Antibody Fv variants against a Weissella cibaria nucleotidyltransferase family protein

A helical leucine, surrounded by loops from both antibody chains, marked the binding site on the target, a nucleotidyltransferase family protein from Weissella cibaria. All structures and binding outcomes given here were computed, and none was measured.

Target sequence: MIYAVSDIALKIAPIAKEFDVKKMILLGSYARGEATAESDIDFLYQHEGSKVKGLLSVERFRQALEQALGKRVDLISMESLDVAYNQEQRKFIVDGIQSNEEIVFGL

Starting Fv: VH: EVQLVESGAEVKKPGSSVKVSCKASGGTFSDYLYSWVRQAPGQGLEWMGRIFPEIDAARYAQKFQGRVTITADESTSTAYMELSSLRSEDTAVYYCARSPPDDEGGALDYWGQGTTVTVSS VL: QSALTQPASVSGSLGQSVTISCTGTRSDVGGPGYVSWYQQHPGKAPNLMIYDTNRASGVSNRFSGSKSGNTASLTISGLQAEDEADYYCSSLDRTARTVFGGGTKLTVL

Structure prediction before any mutation:
């Protein structure tokens, strides 16, 4: 099964609200319109102000999203892109994310 | 008092599998994440993977993907690590370690005593 | 790949201070880099000393952690013979997998 972006947004909204996640951005093959039935769904999420505070809550959040979508989910916090070493080593990745990103939940 | 007690030392032949256990006490077993970290003789620490038992969520280091399986049994408060297709370079001490639920950086605050696994013919 | 870089060895004299660096810190979960430090004596399990900039329970105030940019540092003041050990830094990568630095052997002269 391959989701439309609007279906993804509809399914994740209550979960993002439950975890007080203010913003989620779709990445990867789904954002590019290149997803297959085997594709994972990749998100950036806004960590600041959320209930997703550490490893335990990240795993709970990821599992809730996987259950709602029936697909494997990968998560990257938006704030992890601000670490200076990571920004230098990941400049290409950050640019690619911004060019292919699609906002699927916002408060 | 938190304790992680690992199973005893093992001697294995190449091509076989090993399964190491880690019995946890102190606190509610399913509230924590359990990692496996190994250390070959004279070498550094190498993270193998982790499980959150409550939701059966396991993550593995890329190097071990396909050879390692990490599981948990809530009824016995025990985590397990199974490494298959053993080779001589898998000779190491295997540690289990726990991450607190509130930690954002994955700090491993309690460690088992280590299980020596020797792979030789 | 996203290895945490530590010097292979450092040394210091009894009573002096030494600093061990850990460069290339990463975090996917909590924002800016969060590094933990472990002490390991020969034949023993590692022991958590510092998480972020906090001392773990029971750890002497001679041990302190700091960070600046993409480098975390462990400073040990008033060196004692017992401080001779291997020291590892650790963090999460952006996919929440744990990575360790290569370790630093501290020799007390």
């Amino acid at each position: 099964m391959i989701y439309a972006v609007s279906d993804i947004a509809l399914k994740i909204a209550p979960i993002a609200k439950e975890f007080d996640v203010k913003k989620m951005i779709l990445l990867g093959s789904y954002a590019r319109g290149e997803a297959t039935a085997e594709s994972d769904i990749d998100f950036l999420y806004q960590h600041e102000g959320s209930k997703v505070k550490g490893l335990l809550s990240v795993e709970r959040f990821r599992q809730a999203l996987e259950q709602a979508l029936g697909k494997r989910v990968d998560l990257i916090s938006m704030e992890s892109l601000d670490v200076a070493y990571n920004q230098e080593q990941r400049k290409f990745i950050v640019d690619g994310i911004q060019s292919n990103e699609e906002i699927v939940f916002g408060l | 008092e938190v304790q992680l007690v690992e199973s005893g030392a093992e001697v294995k032949k190449p091509g076989s599998s090993v399964k190491v256990s880690c019995k946890a006490s102190g606190g509610t077993f399913s509230d924590y994440l359990y990692s496996w970290v190994r250390q070959a003789p004279g070498q550094g620490l190498e993270w193998m993977g982790r499980i959150f038992p409550e939701i059966d969520a396991a993550r593995y280091a890329q190097k071990f993907q396909g050879r390692v399986t990490i599981t948990a049994d809530e009824s016995t408060s025990t985590a397990y690590m199974e490494l298959s297709s053993l080779r001589s370079e898998d000779t190491a001490v295997y540690y289990c370690a726990r991450s607190p639920p509130d930690d954002e950086g994955g700090a491993l605050d309690y460690w088992g005593q280590g299980t020596t696994v020797t792979v030789s013919s | 790949q996203s290895a945490l870089t530590q010097p292979a060895s450092v040394s210091g004299s009894l009573g002096q201070s030494v600093t061990i660096s850990c460069t290339g810190t990463r975090s996917d979960v909590g924002g800016p880099g969060y590094v933990s430090w472990y002490q390991q004596h020969p034949g023993k399990a590692p022991n958590l000393m510092i998480y972020d900039t906090n001392r773990a329970s029971g750890v002497s105030n001679r041990f302190s952690g700091s960070k600046s940019g993409n480098t975390a540092s462990l400073t040990i003041s008033g060196l004692q013979a017992e401080d001779e050990a291997d020291y590892y830094c650790s963090s999460l990568d952006r996919t929440a997998r744990t990575v360790f630095g290569g370790g630093t052997k501290l020799t007390v002269l």

Residues were numbered sequentially along each chain. That leucine, target Leu55, initially lay against heavy Leu33, heavy Arg50 and light Leu92. Each trial was compared with the parent sequence, the best design up to that point, and its mutations were carried forward only if it ranked better.

Trial 1. Heavy D103N + light R26N left predicted binding unchanged. In CDR-H3, heavy Asp103 had formed a backbone hydrogen bond with target Leu55, which asparagine only grazed. In CDR-L1, both arginine and asparagine merely brushed target Tyr85. The hydrogen bond appeared dispensable in this setting.

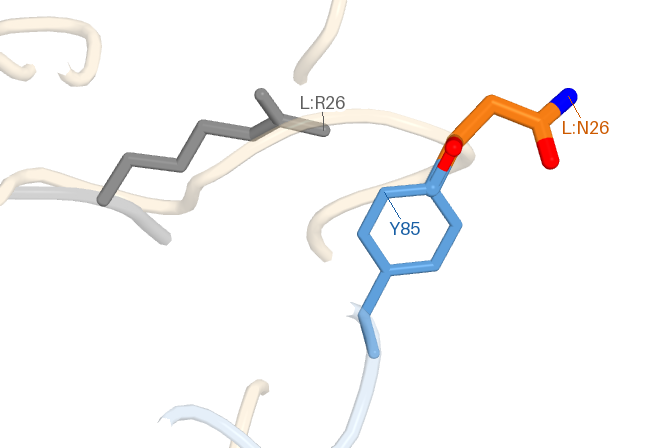
Light R26N near target Tyr85, with the old binder laid onto the new pose, the old side chain gray, the new one orange and the target blue. Each close-up shows one of several predicted models, with close polar atoms joined by dashes; a bond that most other predictions lack is treated as absent in the text.

Trial 2. Heavy I55Q + light R94L ranked better and became the parent sequence. In CDR-H2, glutamine kept isoleucine's packing on target Gln63 but lost the backbone hydrogen bond to it and the contacts with Glu59 and Arg60. In CDR-L3, leucine stayed on target Ile76 and exchanged Ile93 for Gln89. Heavy Ala57 also reached target Gln63, and light Thr95 reached target Asp74. Leucine plausibly suited the nonpolar Ile76 of the target better than a charged arginine, although neither mutation was tested alone.

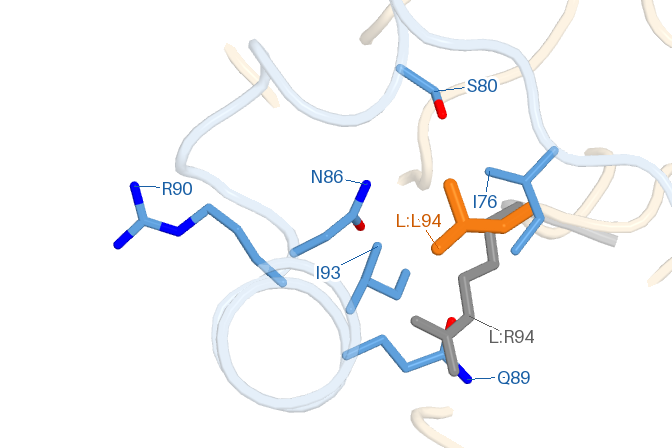
Light R94L with target Ile76, Gln89 and Ile93.

Trial 3. Light V29L was predicted to be harmless. The CDR-L1 valine had rested on target Gly54 and Val58, whereas leucine found no lasting contact, suggesting that this packing contributed little.

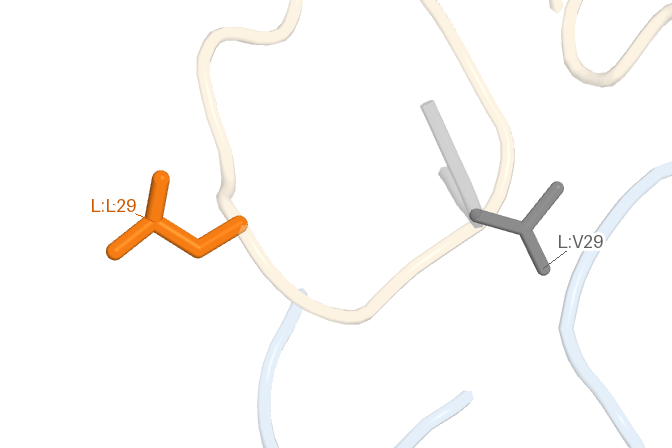
Light V29L, with the old binder laid onto the new pose and no target residue near enough to draw.

Trial 4. Heavy L33D + heavy A57P ranked far worse. Heavy Leu33 in CDR-H1 had contacted target Leu55, and heavy Ala57 in CDR-H2 had contacted target Gln63, but the variant could not be placed reliably on the target. Burying a carboxylate against leucine would be costly, and proline could have distorted its loop. Either might have accounted for the result.

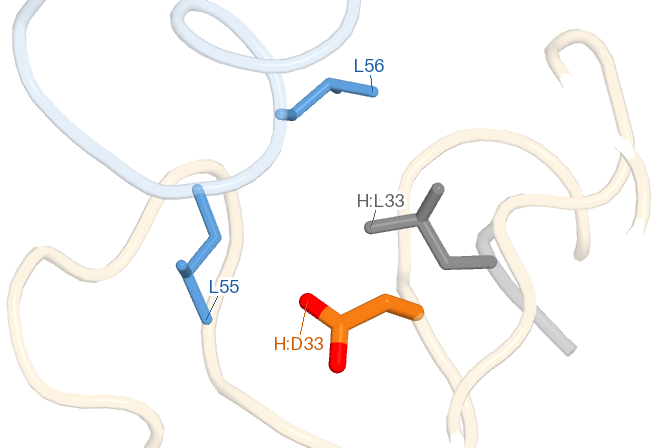
Heavy L33D with target Leu55 and Leu56.

Trial 5. With heavy A57G + light V29I, predicted binding was unchanged. Glycine retained little of alanine's contact with target Gln63, isoleucine lost valine's hold on target Gly54 and Val58, and light Thr95 left target Asp74. None of these contacts seemed essential.

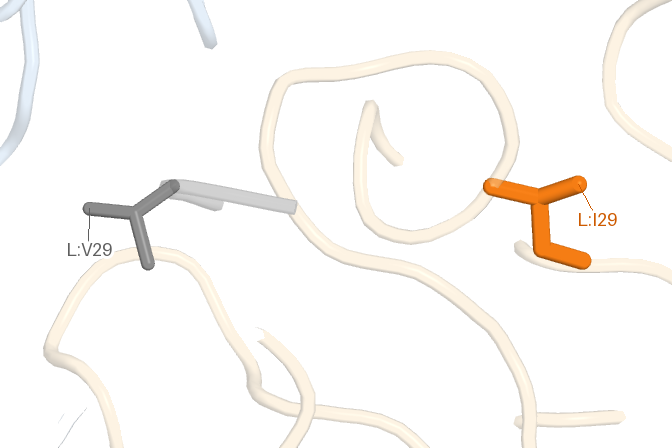
Light V29I, with the old binder superposed on the new pose and no target residue within drawing range.

Trial 6. Light A96Y improved predicted binding and was carried forward. The CDR-L3 alanine had scarcely reached target Leu55, Val58 and Glu59. Tyrosine packed against target Tyr45, Leu55, Val58 and Leu75 and hydrogen-bonded to Tyr45, so its ring probably filled a hydrophobic space between the helix and the strands. Light Leu94 also gained contact with target Asn86, while heavy Asp103 lost its backbone bond to target Leu55.

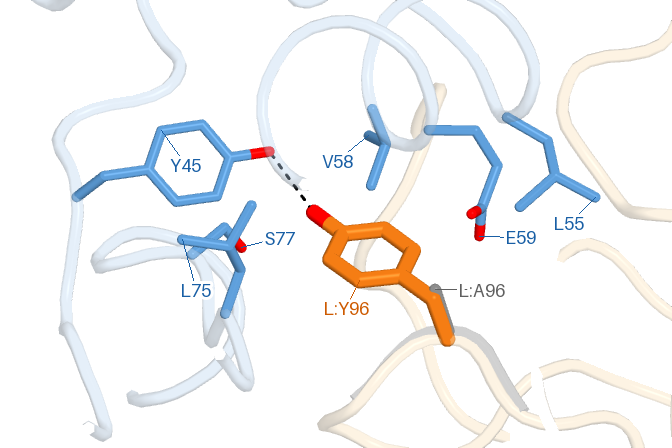
Light A96Y with target Tyr45, Leu55, Val58 and Leu75.

Trial 7. Light R26S ranked about level with the parent sequence. Arginine had by then settled against target Tyr85, while serine only skimmed target Gln89. A long side chain appeared unnecessary at this CDR-L1 position.

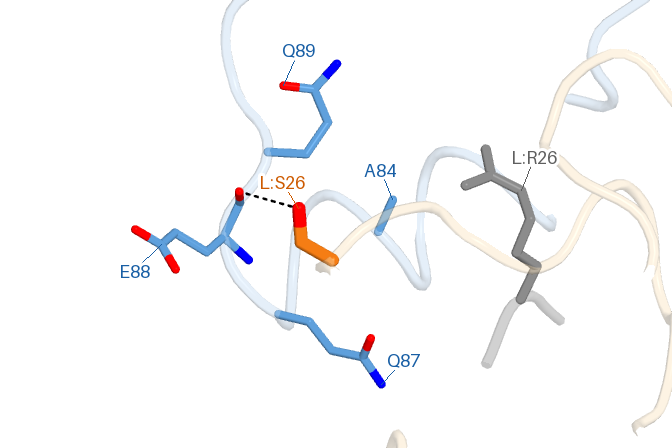
Light R26S near target Ala84, Gln87, Glu88 and Gln89, with the old binder laid onto the new pose.

Trial 8. Heavy Q55I + light D28G was predicted to be helpful, and both mutations entered the parent sequence. The restored isoleucine lay against target Arg60 and Gln63, as glutamine had at this stage, and light position 28 had no stable contact before or after. The pose shifted: heavy Asp102 met target Leu56 and heavy Asp103 regained its backbone bond, while heavy Glu104 left target Gly54 and light Leu94 left target Asn86. The gain may have come from this reseating, but could not be assigned to either mutation.

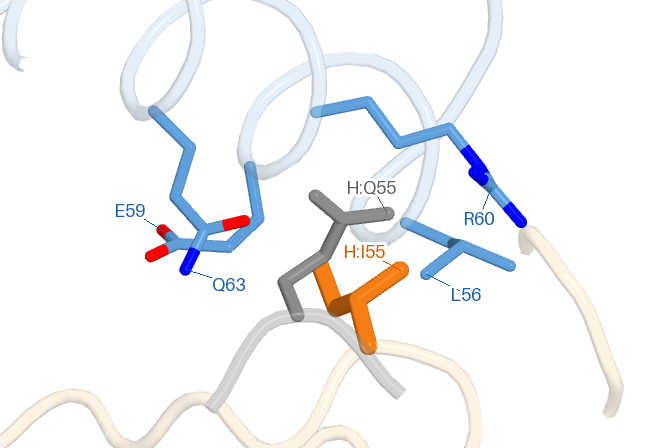
Heavy Q55I with target Leu56, Glu59, Arg60 and Gln63.

Trial 9. Light G30F + light Y96F did not change predicted binding. Light position 30 stayed free of steady contacts, and framework residue light Asn70 left target Tyr85. Light Phe96 lost the hydrogen bond to target Tyr45 but kept all of tyrosine's packing partners, implying that the ring mattered more than the hydroxyl.

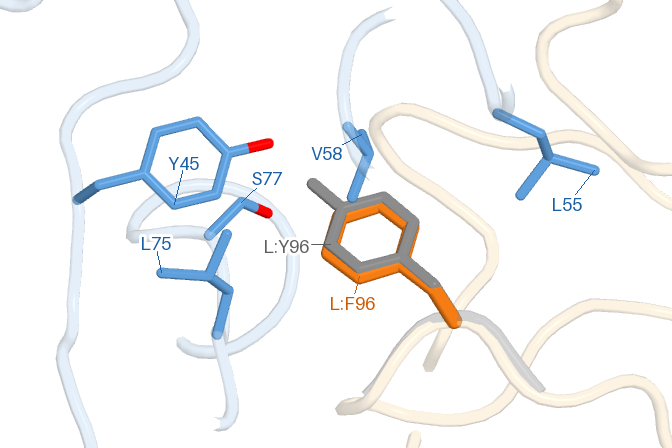
Light Y96F with target Tyr45, Leu55, Val58 and Leu75.

Trial 10. Heavy R50K + heavy F52Y reduced predicted binding. In CDR-H2, lysine traded arginine's packing on target Leu55 for a salt bridge with target Glu59. Tyrosine kept phenylalanine's contact with target Leu56 and added Glu59. Heavy Asp102 left target Leu56, and light Arg26 gained a backbone hydrogen bond to target Gln89. The new polar contacts may not have repaid the lost cover on target Leu55, though the mutations were not separated.

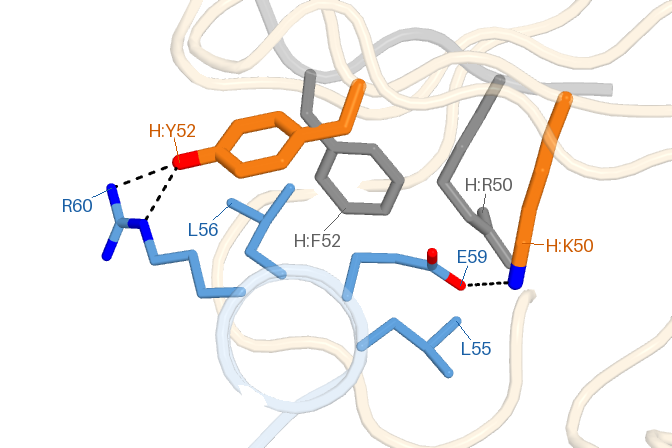
Heavy R50K + heavy F52Y with target Leu55, Leu56, Glu59 and Arg60.

Trial 11. Light Y96A ranked worse. Removing the ring abolished its packing on target Tyr45, Val58 and Leu75 along with the hydrogen bond, left only a faint touch on target Leu55, and shifted the pose. This single reversal supported the reading of trial 6.

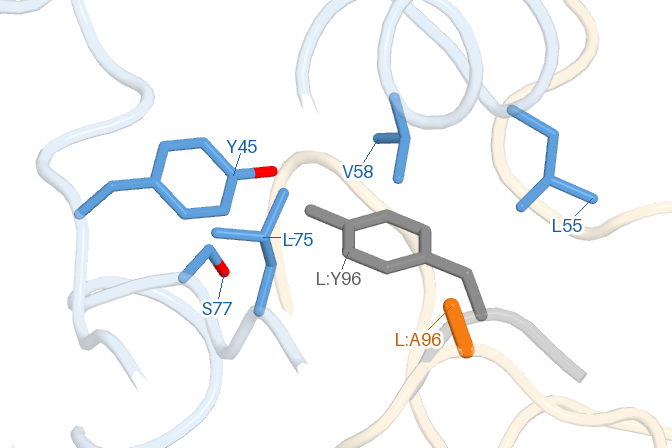
Light Y96A with target Tyr45, Leu55, Val58 and Leu75.

Trial 12. Heavy D103I + light L94Y was predicted to be harmful. Isoleucine lost aspartate's backbone bond to target Leu55, and neighbouring heavy Asp102 left target Leu56. Tyrosine kept leucine's contact with target Ser80 but exchanged Ile76 for Ile93. A loosened CDR-H3 or a poorly fitting polar ring could have been responsible.

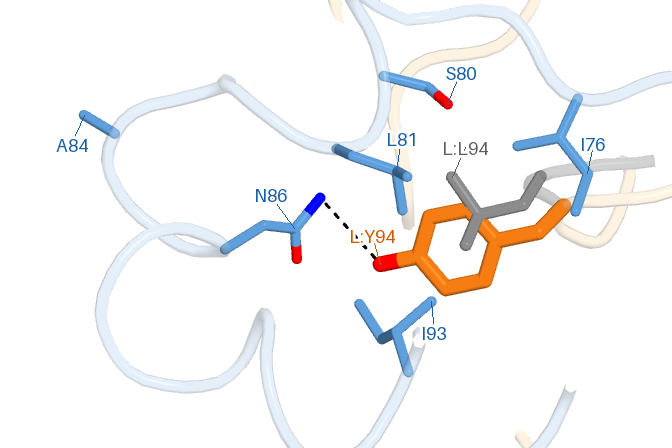
Light L94Y with target Ile76, Ser80 and Ile93.

Trial 13. Predicted binding was reduced by light L92Y + light T95H. Both CDR-L3 positions kept their partners, target Leu55 for the first and target Asp74 and Ile76 for the second. However, light Arg97 lost its salt bridge with target Asp74, and heavy Asp102 and Asp103 lost their contacts with target Leu56 and Leu55, respectively, while heavy Arg59 gained one with target Glu59. The bulkier side chains may have displaced their surroundings.

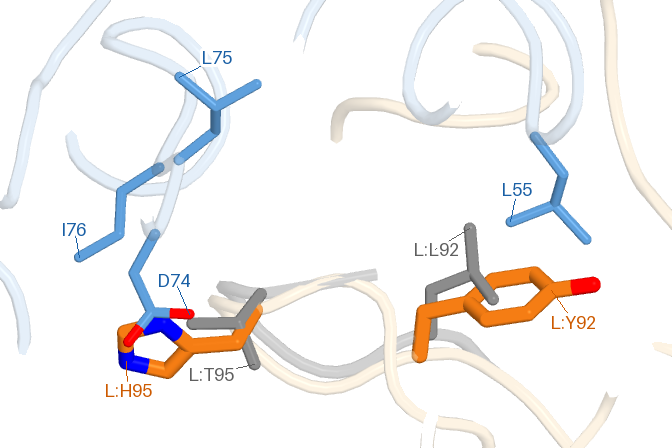
Light L92Y + light T95H with target Leu55, Asp74, Leu75 and Ile76.

Trial 14. Heavy E54I + light L94F ranked about the same as the parent sequence. In CDR-H2, glutamate's salt bridge with target Arg60 gave way to isoleucine packing on target Leu56. Phenylalanine left target Ile76, kept Ser80 and added Leu81 and Ile93. New hydrophobic contacts may have offset the losses.

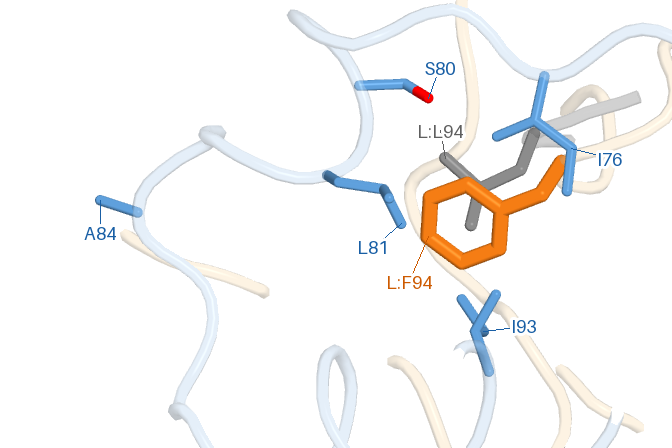
Light L94F with target Ile76, Ser80, Leu81 and Ile93.

Trial 15. Heavy A57K + heavy D103M greatly reduced predicted binding. Lysine, like alanine, lay against target Gln63, but methionine lost aspartate's backbone bond to target Leu55. Heavy Ile55 left target Arg60, light Leu94 left target Ile76, and heavy Pro101 replaced heavy Asp102 on target Leu56. As in trial 12, a hydrophobic residue at heavy position 103 accompanied a decline, although added positive charge near the target's helical arginines could also have contributed.

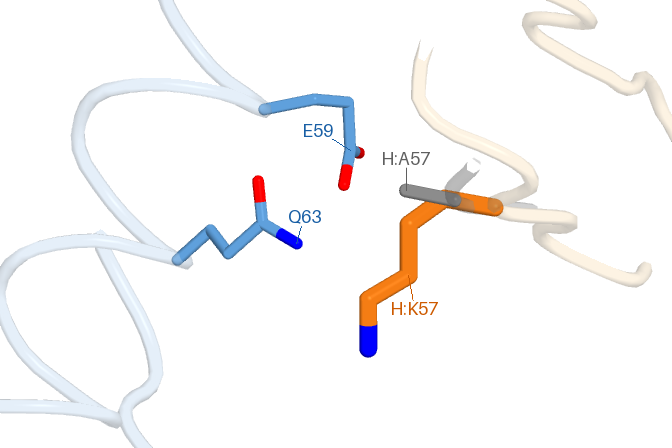
Heavy A57K with target Glu59 and Gln63.

Trial 16. Light V29I, this time alone, was predicted to be harmless. Neither side chain engaged the target consistently in this pose. Heavy Asp102 again left target Leu56, suggesting that this loss alone did not explain the earlier declines.

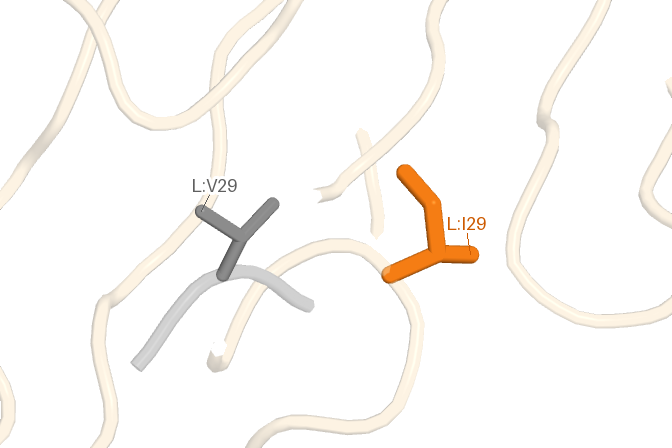
Light V29I, with the old binder overlaid on the new pose and no target residue close enough to show.

Trial 17. Heavy R50K + light L94W ranked far worse. Lysine kept only a trace of arginine's contact with target Leu55. Tryptophan retained target Ile76 and Ser80 and added Leu81, but light Tyr96 lost its packing on target Tyr45, perhaps because the large indole disturbed CDR-L3. Both variants containing heavy R50K ranked worse, which implicated that mutation without isolating it.

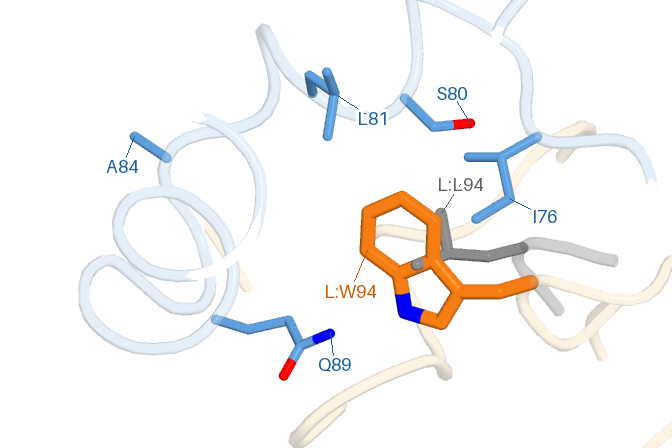
Light L94W with target Ile76, Ser80 and Leu81.

Trial 18. Light G30M left predicted binding unchanged. Like glycine and the earlier phenylalanine, methionine made no persistent target contact. Heavy Glu104 regained target Gly54, while heavy Asp102 left target Leu56 and light Leu94 left target Ile76, with no evident net effect.

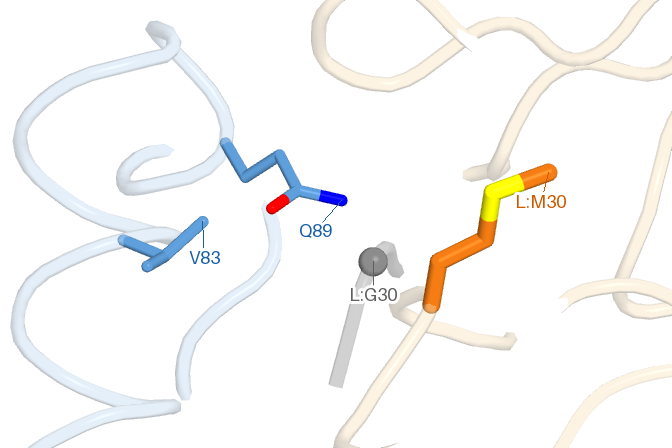
Light G30M with target Val83 and Gln89.

The best design overall came from trial 8 and ranked far better than the start, with a confidently predicted interface. It carried light D28G + light R94L + light A96Y, heavy position 55 having returned to isoleucine.

Final Fv: VH: EVQLVESGAEVKKPGSSVKVSCKASGGTFSDYLYSWVRQAPGQGLEWMGRIFPEIDAARYAQKFQGRVTITADESTSTAYMELSSLRSEDTAVYYCARSPPDDEGGALDYWGQGTTVTVSS VL: QSALTQPASVSGSLGQSVTISCTGTRSGVGGPGYVSWYQQHPGKAPNLMIYDTNRASGVSNRFSGSKSGNTASLTISGLQAEDEADYYCSSLDLTYRTVFGGGTKLTVL

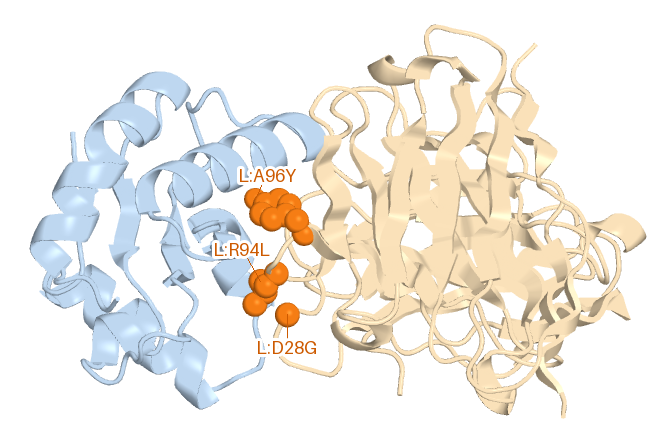
The final complex, with the target pale blue, the binder pale orange and the side chains that differ from the start as orange spheres.

The predictions most clearly favored an aromatic ring at light position 96, set among target Tyr45, Leu55, Val58 and Leu75. Tyrosine or phenylalanine served, whereas alanine ranked worse. Evidence from paired mutations, and therefore less certain, favored keeping heavy Leu33, heavy Arg50 and light Leu92 around target Leu55, with leucine or phenylalanine at light position 94 beside target Ser80. The best design also held heavy Phe52 on target Leu56, heavy Ile55 and a small heavy residue 57 on target Gln63, and a polar heavy residue 103 beside the backbone of target Leu55.

The predictions disfavored variants containing aspartate at heavy 33, lysine at heavy 50, tyrosine at heavy 52, proline or lysine at heavy 57, or a hydrophobic residue at heavy 103. The same held for larger rings at light 92 and 95, and for tyrosine or tryptophan at light 94, although each was tested alongside another mutation. Light positions 26, 29 and 30 tolerated every substitution tried and offered no predicted gain.